# Shaping a minibinder for a TonB C-terminal domain protein

The target is a TonB C-terminal domain-containing protein from an unclassified Candidatus Rokubacteria organism, and the sequence here may be just one domain of it.

Target sequence: MAGTRHTALAAPTPAPAESGAAYGGYLAEVRRRIQEALRYPQAARRRGLSGTVQIEILIEPDGAIGGVTLATSSSHRLLDEAALDTVRRLAPTPFPADLIRRPLRVKLPVVFELR

Starting binder, 67 residues: MIVYFNDKEYDRIFDLLESIRDKSKKYKELFTLLAYAEEDKNGYPYVEASEDFAKAFEELKEYVKNQ

Modelled complex:
């Protein structure tokens, strides 16, 4: 094999495929997609509301969102509901071929910032 | 149908719908439409709604005007 991708870093590396640490890149992509899809309610913008909603999501093995719950409120019901709705509409995020497809339960921030 | 609001109409109708949104599915849907209203290039809020919901918004405008 050419290059430095050989297992010189660590062997065995089953942890990336089976542990939460291995899913960091995948979860970063999920978070990016949530933020990109986020719809800031016009009512919230008009009232100057901002904050962070902590959500807990269940990701199914096919990459679809199986469920989402509110973990920590932004203190604004309108923002909390917008975050939950955005995640519920998210298209499946495919697992990369090098990761084991399995259910993931994670907490993620959804950030509402006024420009 | 496209329904435009001035700022005063928007704020009054939003506050009303927020207070009654849980009393019917129709009020909840009207509330959601207004909460996610768009703005045109000049900053005027608007919603795209069915004929039935557009009529409801026009009735709400008249109601808040008379209060």
């Amino acid at each position: 094999m050419a290059g430095t991708r050989h297992t010189a870093l660590a062997a065995p590396t089953p942890a990336p495929a089976e542990s939460g640490a291995a899913y960091g890149g995948y979860l970063a992509e999920v978070r990016r997609r949530i933020q990109e899809a986020l719809r800031y309610p016009q009512a919230a913008r008009r009232r100057g509301l901002s904050g962070t909603v902590q959500i807990e999501i269940l990701i199914e093995p096919d990459g679809a969102i199986g469920g989402v719950t509110l973990a920590t409120s932004s203190s604004h019901r309108l923002l909390d509901e917008a975050a939950l709705d955005t995640v519920r509409r998210l298209a499946p995020t495919p697992f990369p071929a090098d990761l084991i497809r399995r259910p993931l339960r994670v907490k993620l921030p959804v950030v509402f910032e006024l420009r | 149908m496209i329904v435009y609001f001035n700022d005063k109409e928007y704020d009054r109708i939003f506050d009303l719908l927020e207070s009654i949104r849980d009393k019917s599915k129709k009020y909840k849907e009207l509330f959601t439409l207004l909460a996610y209203a768009e703005e045109d290039k000049n900053g005027y809020p608007y919603v795209e709604a069915s004929e039935d919901f557009a009529k409801a918004f026009e009735e709400l405008k008249e109601y808040v005007k008379n209060q």

The target's site joins a loop (R39, Y40, P41) to two helical stretches, one carrying Q42, A43, R46 and R47, the other R77, L78, E81, A82 and D85. The binder's first helix meets it with several salt bridges, while its second offers aromatic side chains and backbone hydrogen bonds.

The structures are computed, so every effect on binding is a prediction rather than a measurement. Each trial mutates the parent, the best design so far, and is compared with it. Mutated positions always belong to the binder.

## Around the target's Q42 and R46

What happens with A to T at both positions 35 and 37? The modelled interaction gets weaker. In the parent, the backbone of A35 hydrogen bonds to that of the target's Q42 and A43, and loop residue A37 grazes Q42. The variant cannot be placed reliably. Branched threonines may crowd this close approach, though neither is tested alone.

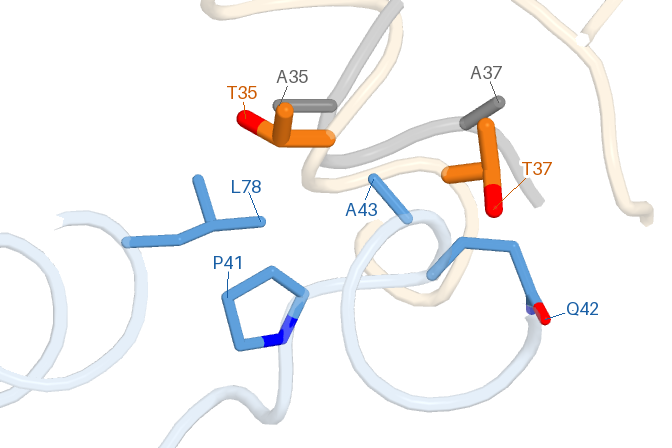
A to T at positions 35 and 37, laid onto the parent's pose, with old side chains gray, new ones orange and target P41, Q42, A43 and L78 blue. Only one of the repeated predictions is pictured each time, with dashes for its possible hydrogen bonds; a bond that most other predictions lack is treated as absent in the text.

How does the binder fare with Y to V at position 10 and Y to K at position 36? The pair is expected to reduce affinity. Binder Y10, in the first helix, rests against target R46, while Y36, in the second, covers target R39 and P41. No dependable pose emerges, possibly because both broad rings are gone.

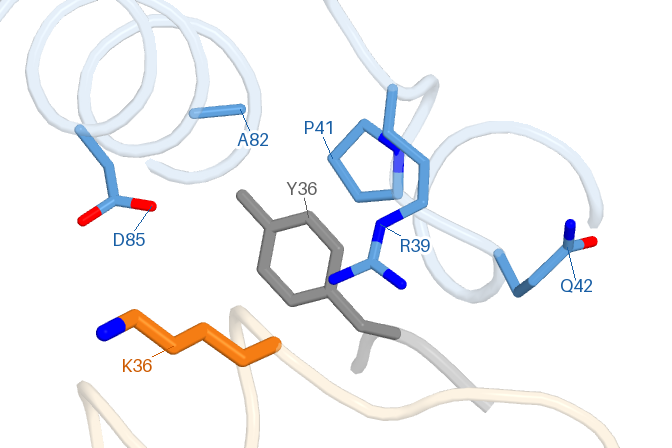
Y to K at position 36, near target R39, P41 and Q42.

What about D to R at position 22, E to F at position 39 and P to H at position 45? Predicted binding weakens. The parent's E39 lies against target Q42, while its D22 and P45 skim target R77 and R46 respectively. The new arginine might repel R77, but the variant's placement is too uncertain to tell.

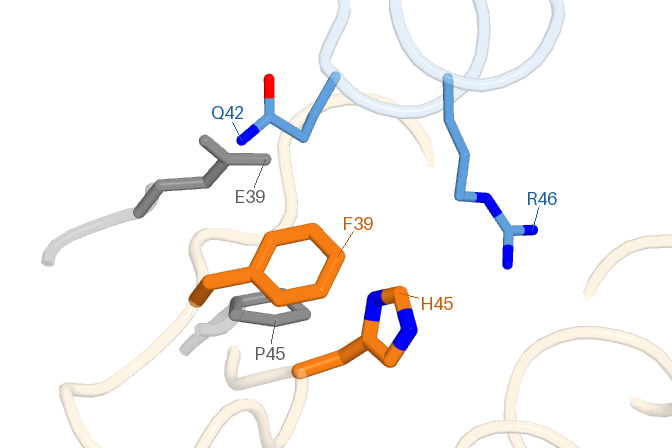
E to F at position 39 and P to H at position 45, with target Q42 and R46.

What comes of D to E at position 7 with Y to F at position 36? The modelled interaction weakens. Binder D7 forms a salt bridge with target R46, and glutamate would push that charge farther out, while phenylalanine removes the hydroxyl from binder Y36. With no trustworthy pose, either conservative change could be responsible.

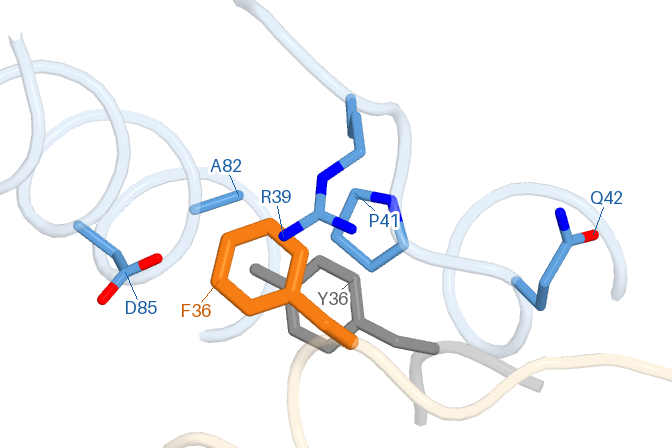
Y to F at position 36, beside target R39, P41 and Q42.

## The surface at the target's A43, R46 and R47

What does F to V at position 14 do? Predicted affinity stays about the same, and the parent is kept. Binder F14, in the first helix, touches target A43, R47 and L78, whereas valine reaches only A43. A new salt bridge between binder D22 and target R77 may offset the lost packing.

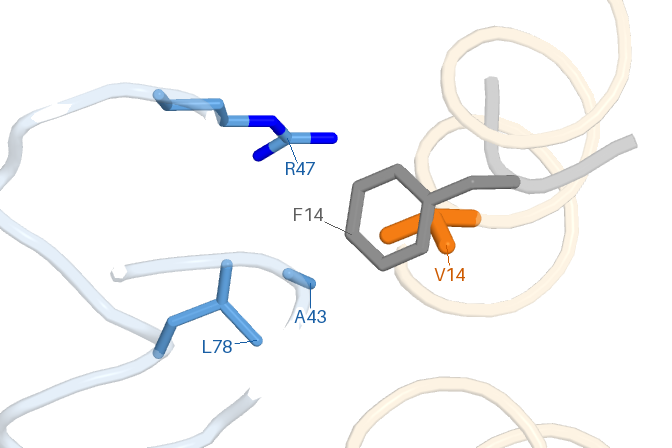
F to V at position 14, with target A43, R47 and L78.

And Y to W at position 10 together with D to Y at position 15? These mutations are expected to reduce affinity. One enlarges the ring lying against target R46, and the other removes the acid paired with target R47. Crowding or lost attraction could matter, but the variant's contacts remain unresolved.

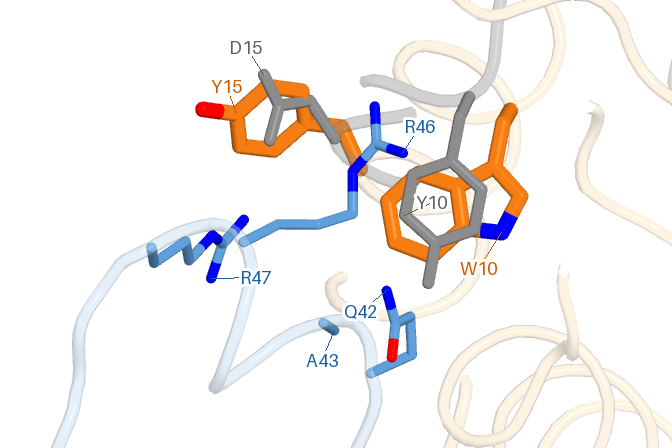
Y to W at position 10 and D to Y at position 15, near target R46 and R47.

How do P to L at position 45 and K to A at position 65 play out? The modelled interaction gets stronger, and this variant becomes the parent. Where proline only brushes target R46, leucine extends from the third strand to lie against both Q42 and R46. Binder D22 gains a salt bridge to target R77 and the backbone of binder A37 hydrogen bonds to Q42, though binder E39 loses its contact there. Position 65 has no lasting target contact, which suggests a role for leucine without isolating it.

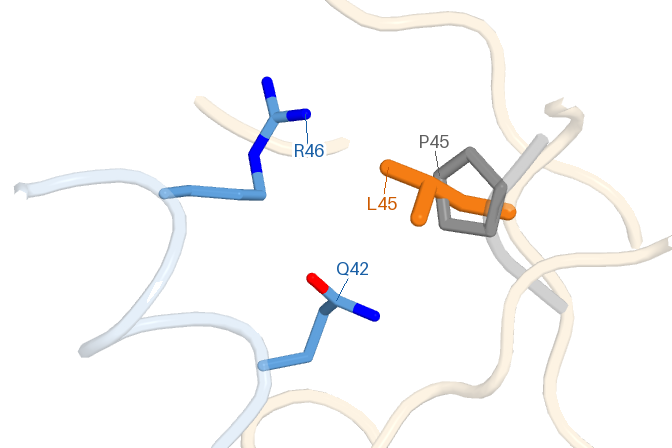
P to L at position 45, with target Q42 and R46.

What follows from Y to L at position 10 and F to Y at position 14? Predicted affinity falls sharply. Leucine removes the ring beside target R46, and tyrosine adds a hydroxyl to a side chain that meets target A43, R47 and L78. No reliable pose is available to distinguish their effects.

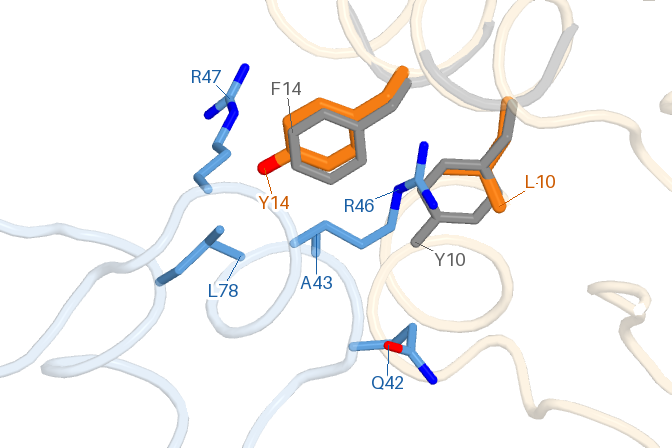
Y to L at position 10 and F to Y at position 14, overlaid on the parent's pose near target A43, R46, R47 and L78.

What if the mutations are F to M at position 14 and K to A at position 28? They are expected to enhance affinity, and both carry forward. Methionine only lightly touches target A43 and R47 and gives up L78, while position 28 has no steady contact before or after. The contacts do not explain this gain.

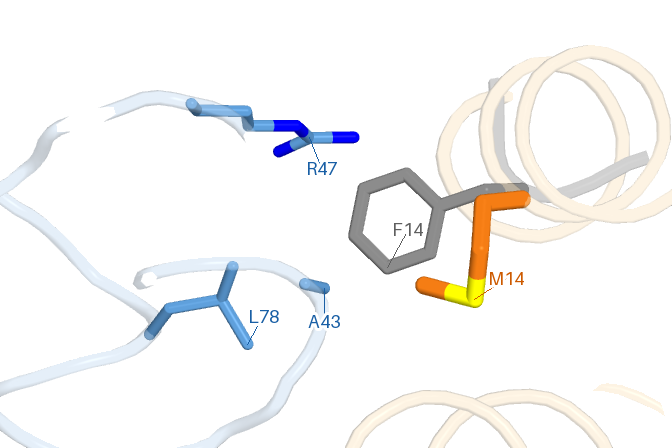
F to M at position 14, with target A43, R47 and L78.

## The binder's second helix

Where do A to V at position 35 and Y to D at position 36 lead? The modelled interaction gets much weaker. Valine may obstruct the backbone hydrogen bonds to target Q42 and A43, and aspartate offers little surface to cover target R39 and P41. Both are inferences, since the variant has no convincing placement.

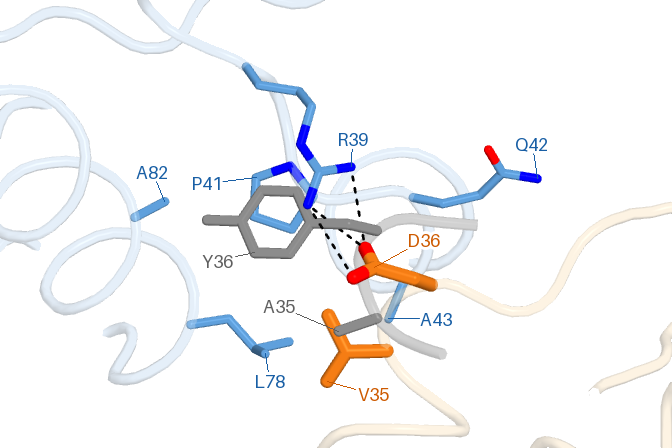
A to V at position 35 and Y to D at position 36, near target R39, P41, Q42 and A43.

What is the effect of K to E at position 8, T to R at position 32 and L to A at position 60? Predicted binding strengthens, so all three join the parent. Unlike threonine, which has no steady partner, the long, positive R32 forms a salt bridge with target D85. That is a plausible contributor, although the other two mutations could act without directly contacting the target.

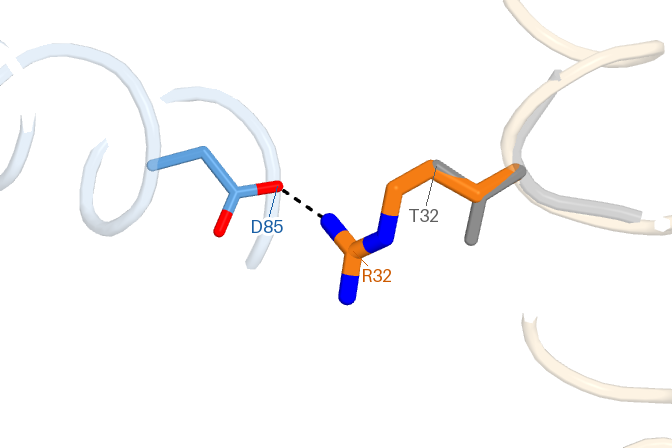
T to R at position 32, with target D85.

How about Y to D at position 10 with Y to M at position 36? A large drop in affinity is expected. In this parent, Y10 both leans on target R46 and hydrogen bonds to the backbone of target A43, while Y36 still covers target R39 and P41. The new pose is uncertain, but a short acid and a flexible methionine may be poor substitutes for flat rings.

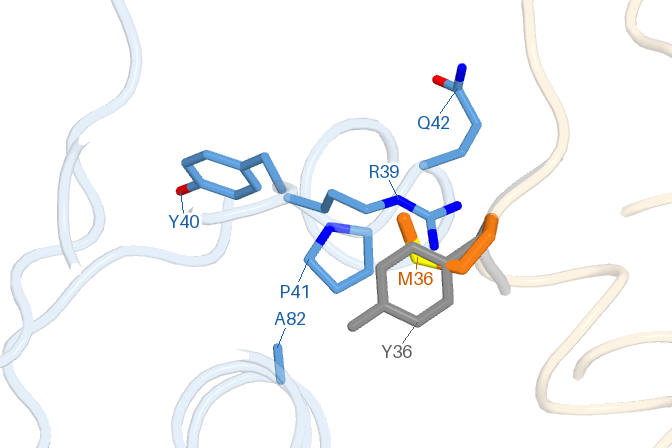
Y to M at position 36, superimposed on the parent's pose by target R39, Y40 and P41.

What do F to L at position 31 and E to R at position 38 bring? They greatly weaken the modelled interaction. Binder F31 makes a hydrophobic contact with target L78, and binder E38 just reaches target Q42. Leucine may fall short, or added positive charge may suit this arginine-rich site poorly; no clear pose settles it.

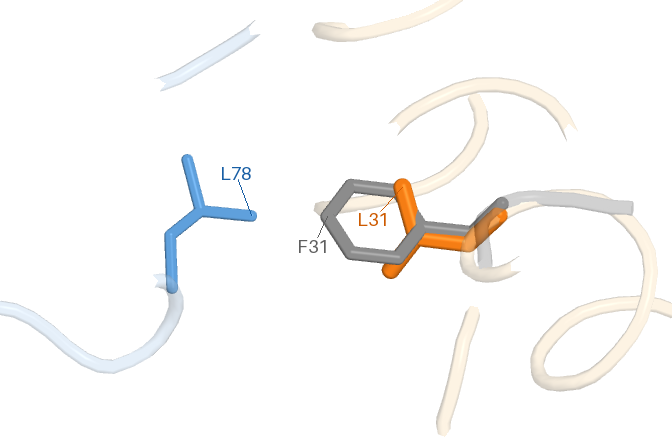
F to L at position 31, with target L78.

## The binder's first helix and the target's arginines

What results from Y to H at position 10, D to L at position 11 and R to Q at position 21? Predicted binding is far weaker. Besides replacing the tyrosine, these mutations remove the charges behind two salt bridges, binder D11 to target R46 and binder R21 to target E81. Those combined losses may be why the variant cannot be confidently positioned.

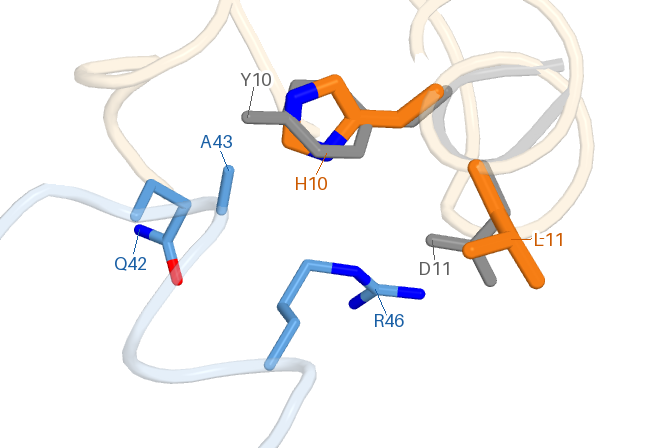
Y to H at position 10 and D to L at position 11, laid onto the parent's pose near target Q42, A43 and R46.

How does the parent respond to Y to W at position 10, D to E at position 11 and L to E at position 45? The trio is expected to reduce affinity substantially. All three original residues contact target R46, and their replacements yield no dependable pose. Since an acid is added here, fit around that arginine may matter as well as charge.

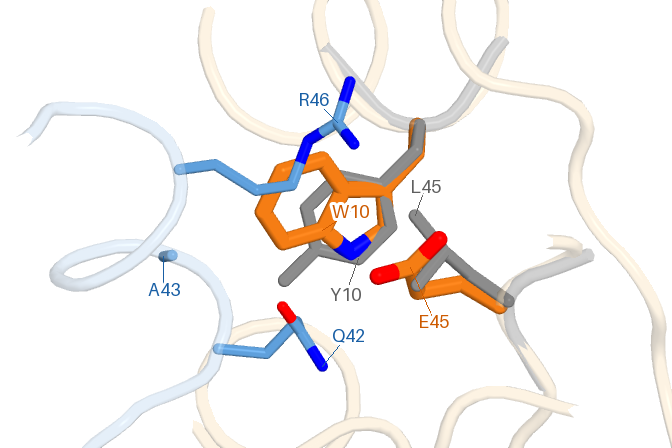
Y to W at position 10 and L to E at position 45, overlaid on the parent's pose with target Q42, A43 and R46.

What happens with D to G at position 7? The modelled interaction gets stronger, and the mutation is kept. Aspartate lies against target R46 and forms a salt bridge with it, whereas glycine hardly reaches it. Losing contacts does not explain a gain, though binder D11 also pairs with R46 and may make this acid dispensable.

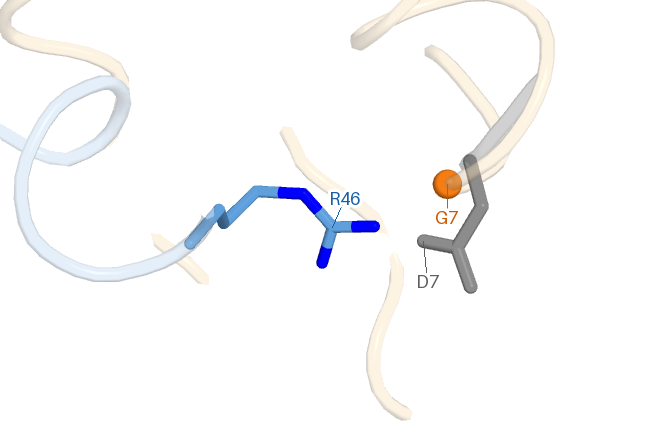
D to G at position 7, with target R46.

## The whole interface

The best design carries G7, E8, M14, A28, R32, L45, A60 and A65, and its modelled interaction is far stronger than that of the starting binder.

Final sequence: MIVYFNGEEYDRIMDLLESIRDKSKKYAELFRLLAYAEEDKNGYLYVEASEDFAKAFEEAKEYVANQ

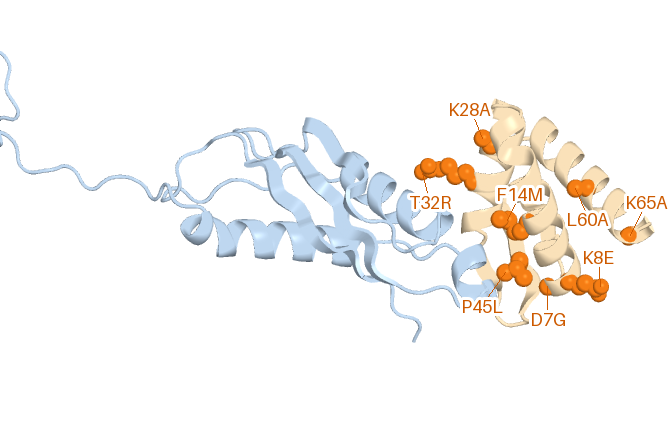
The final complex, with the target pale blue, the binder pale orange and side chains that differ from the start as orange spheres.

The predictions favor a binder that complements the site's charges. Acids face the target's arginines: binder D11 meets R46, D15 and E18 meet R47, and D22 meets R77. In return, binder R21 and R32 reach target E81 and D85.

For packing, the models favor tyrosine at position 10 against target A43 and R46, tyrosine at 36 over R39 and P41, phenylalanine at 31 on L78, and leucine at 45 beside Q42 and R46. Small alanines at 35 and 37 appear to suit the backbone hydrogen bonds around target Q42. Position 14 accepts several nonpolar side chains, and position 7 does better with glycine than aspartate.

The predictions argue against replacing either tyrosine, adding bulk at position 35, or removing the charges at 11, 15 and 21, with the caution that each of these changes is seen only alongside other mutations.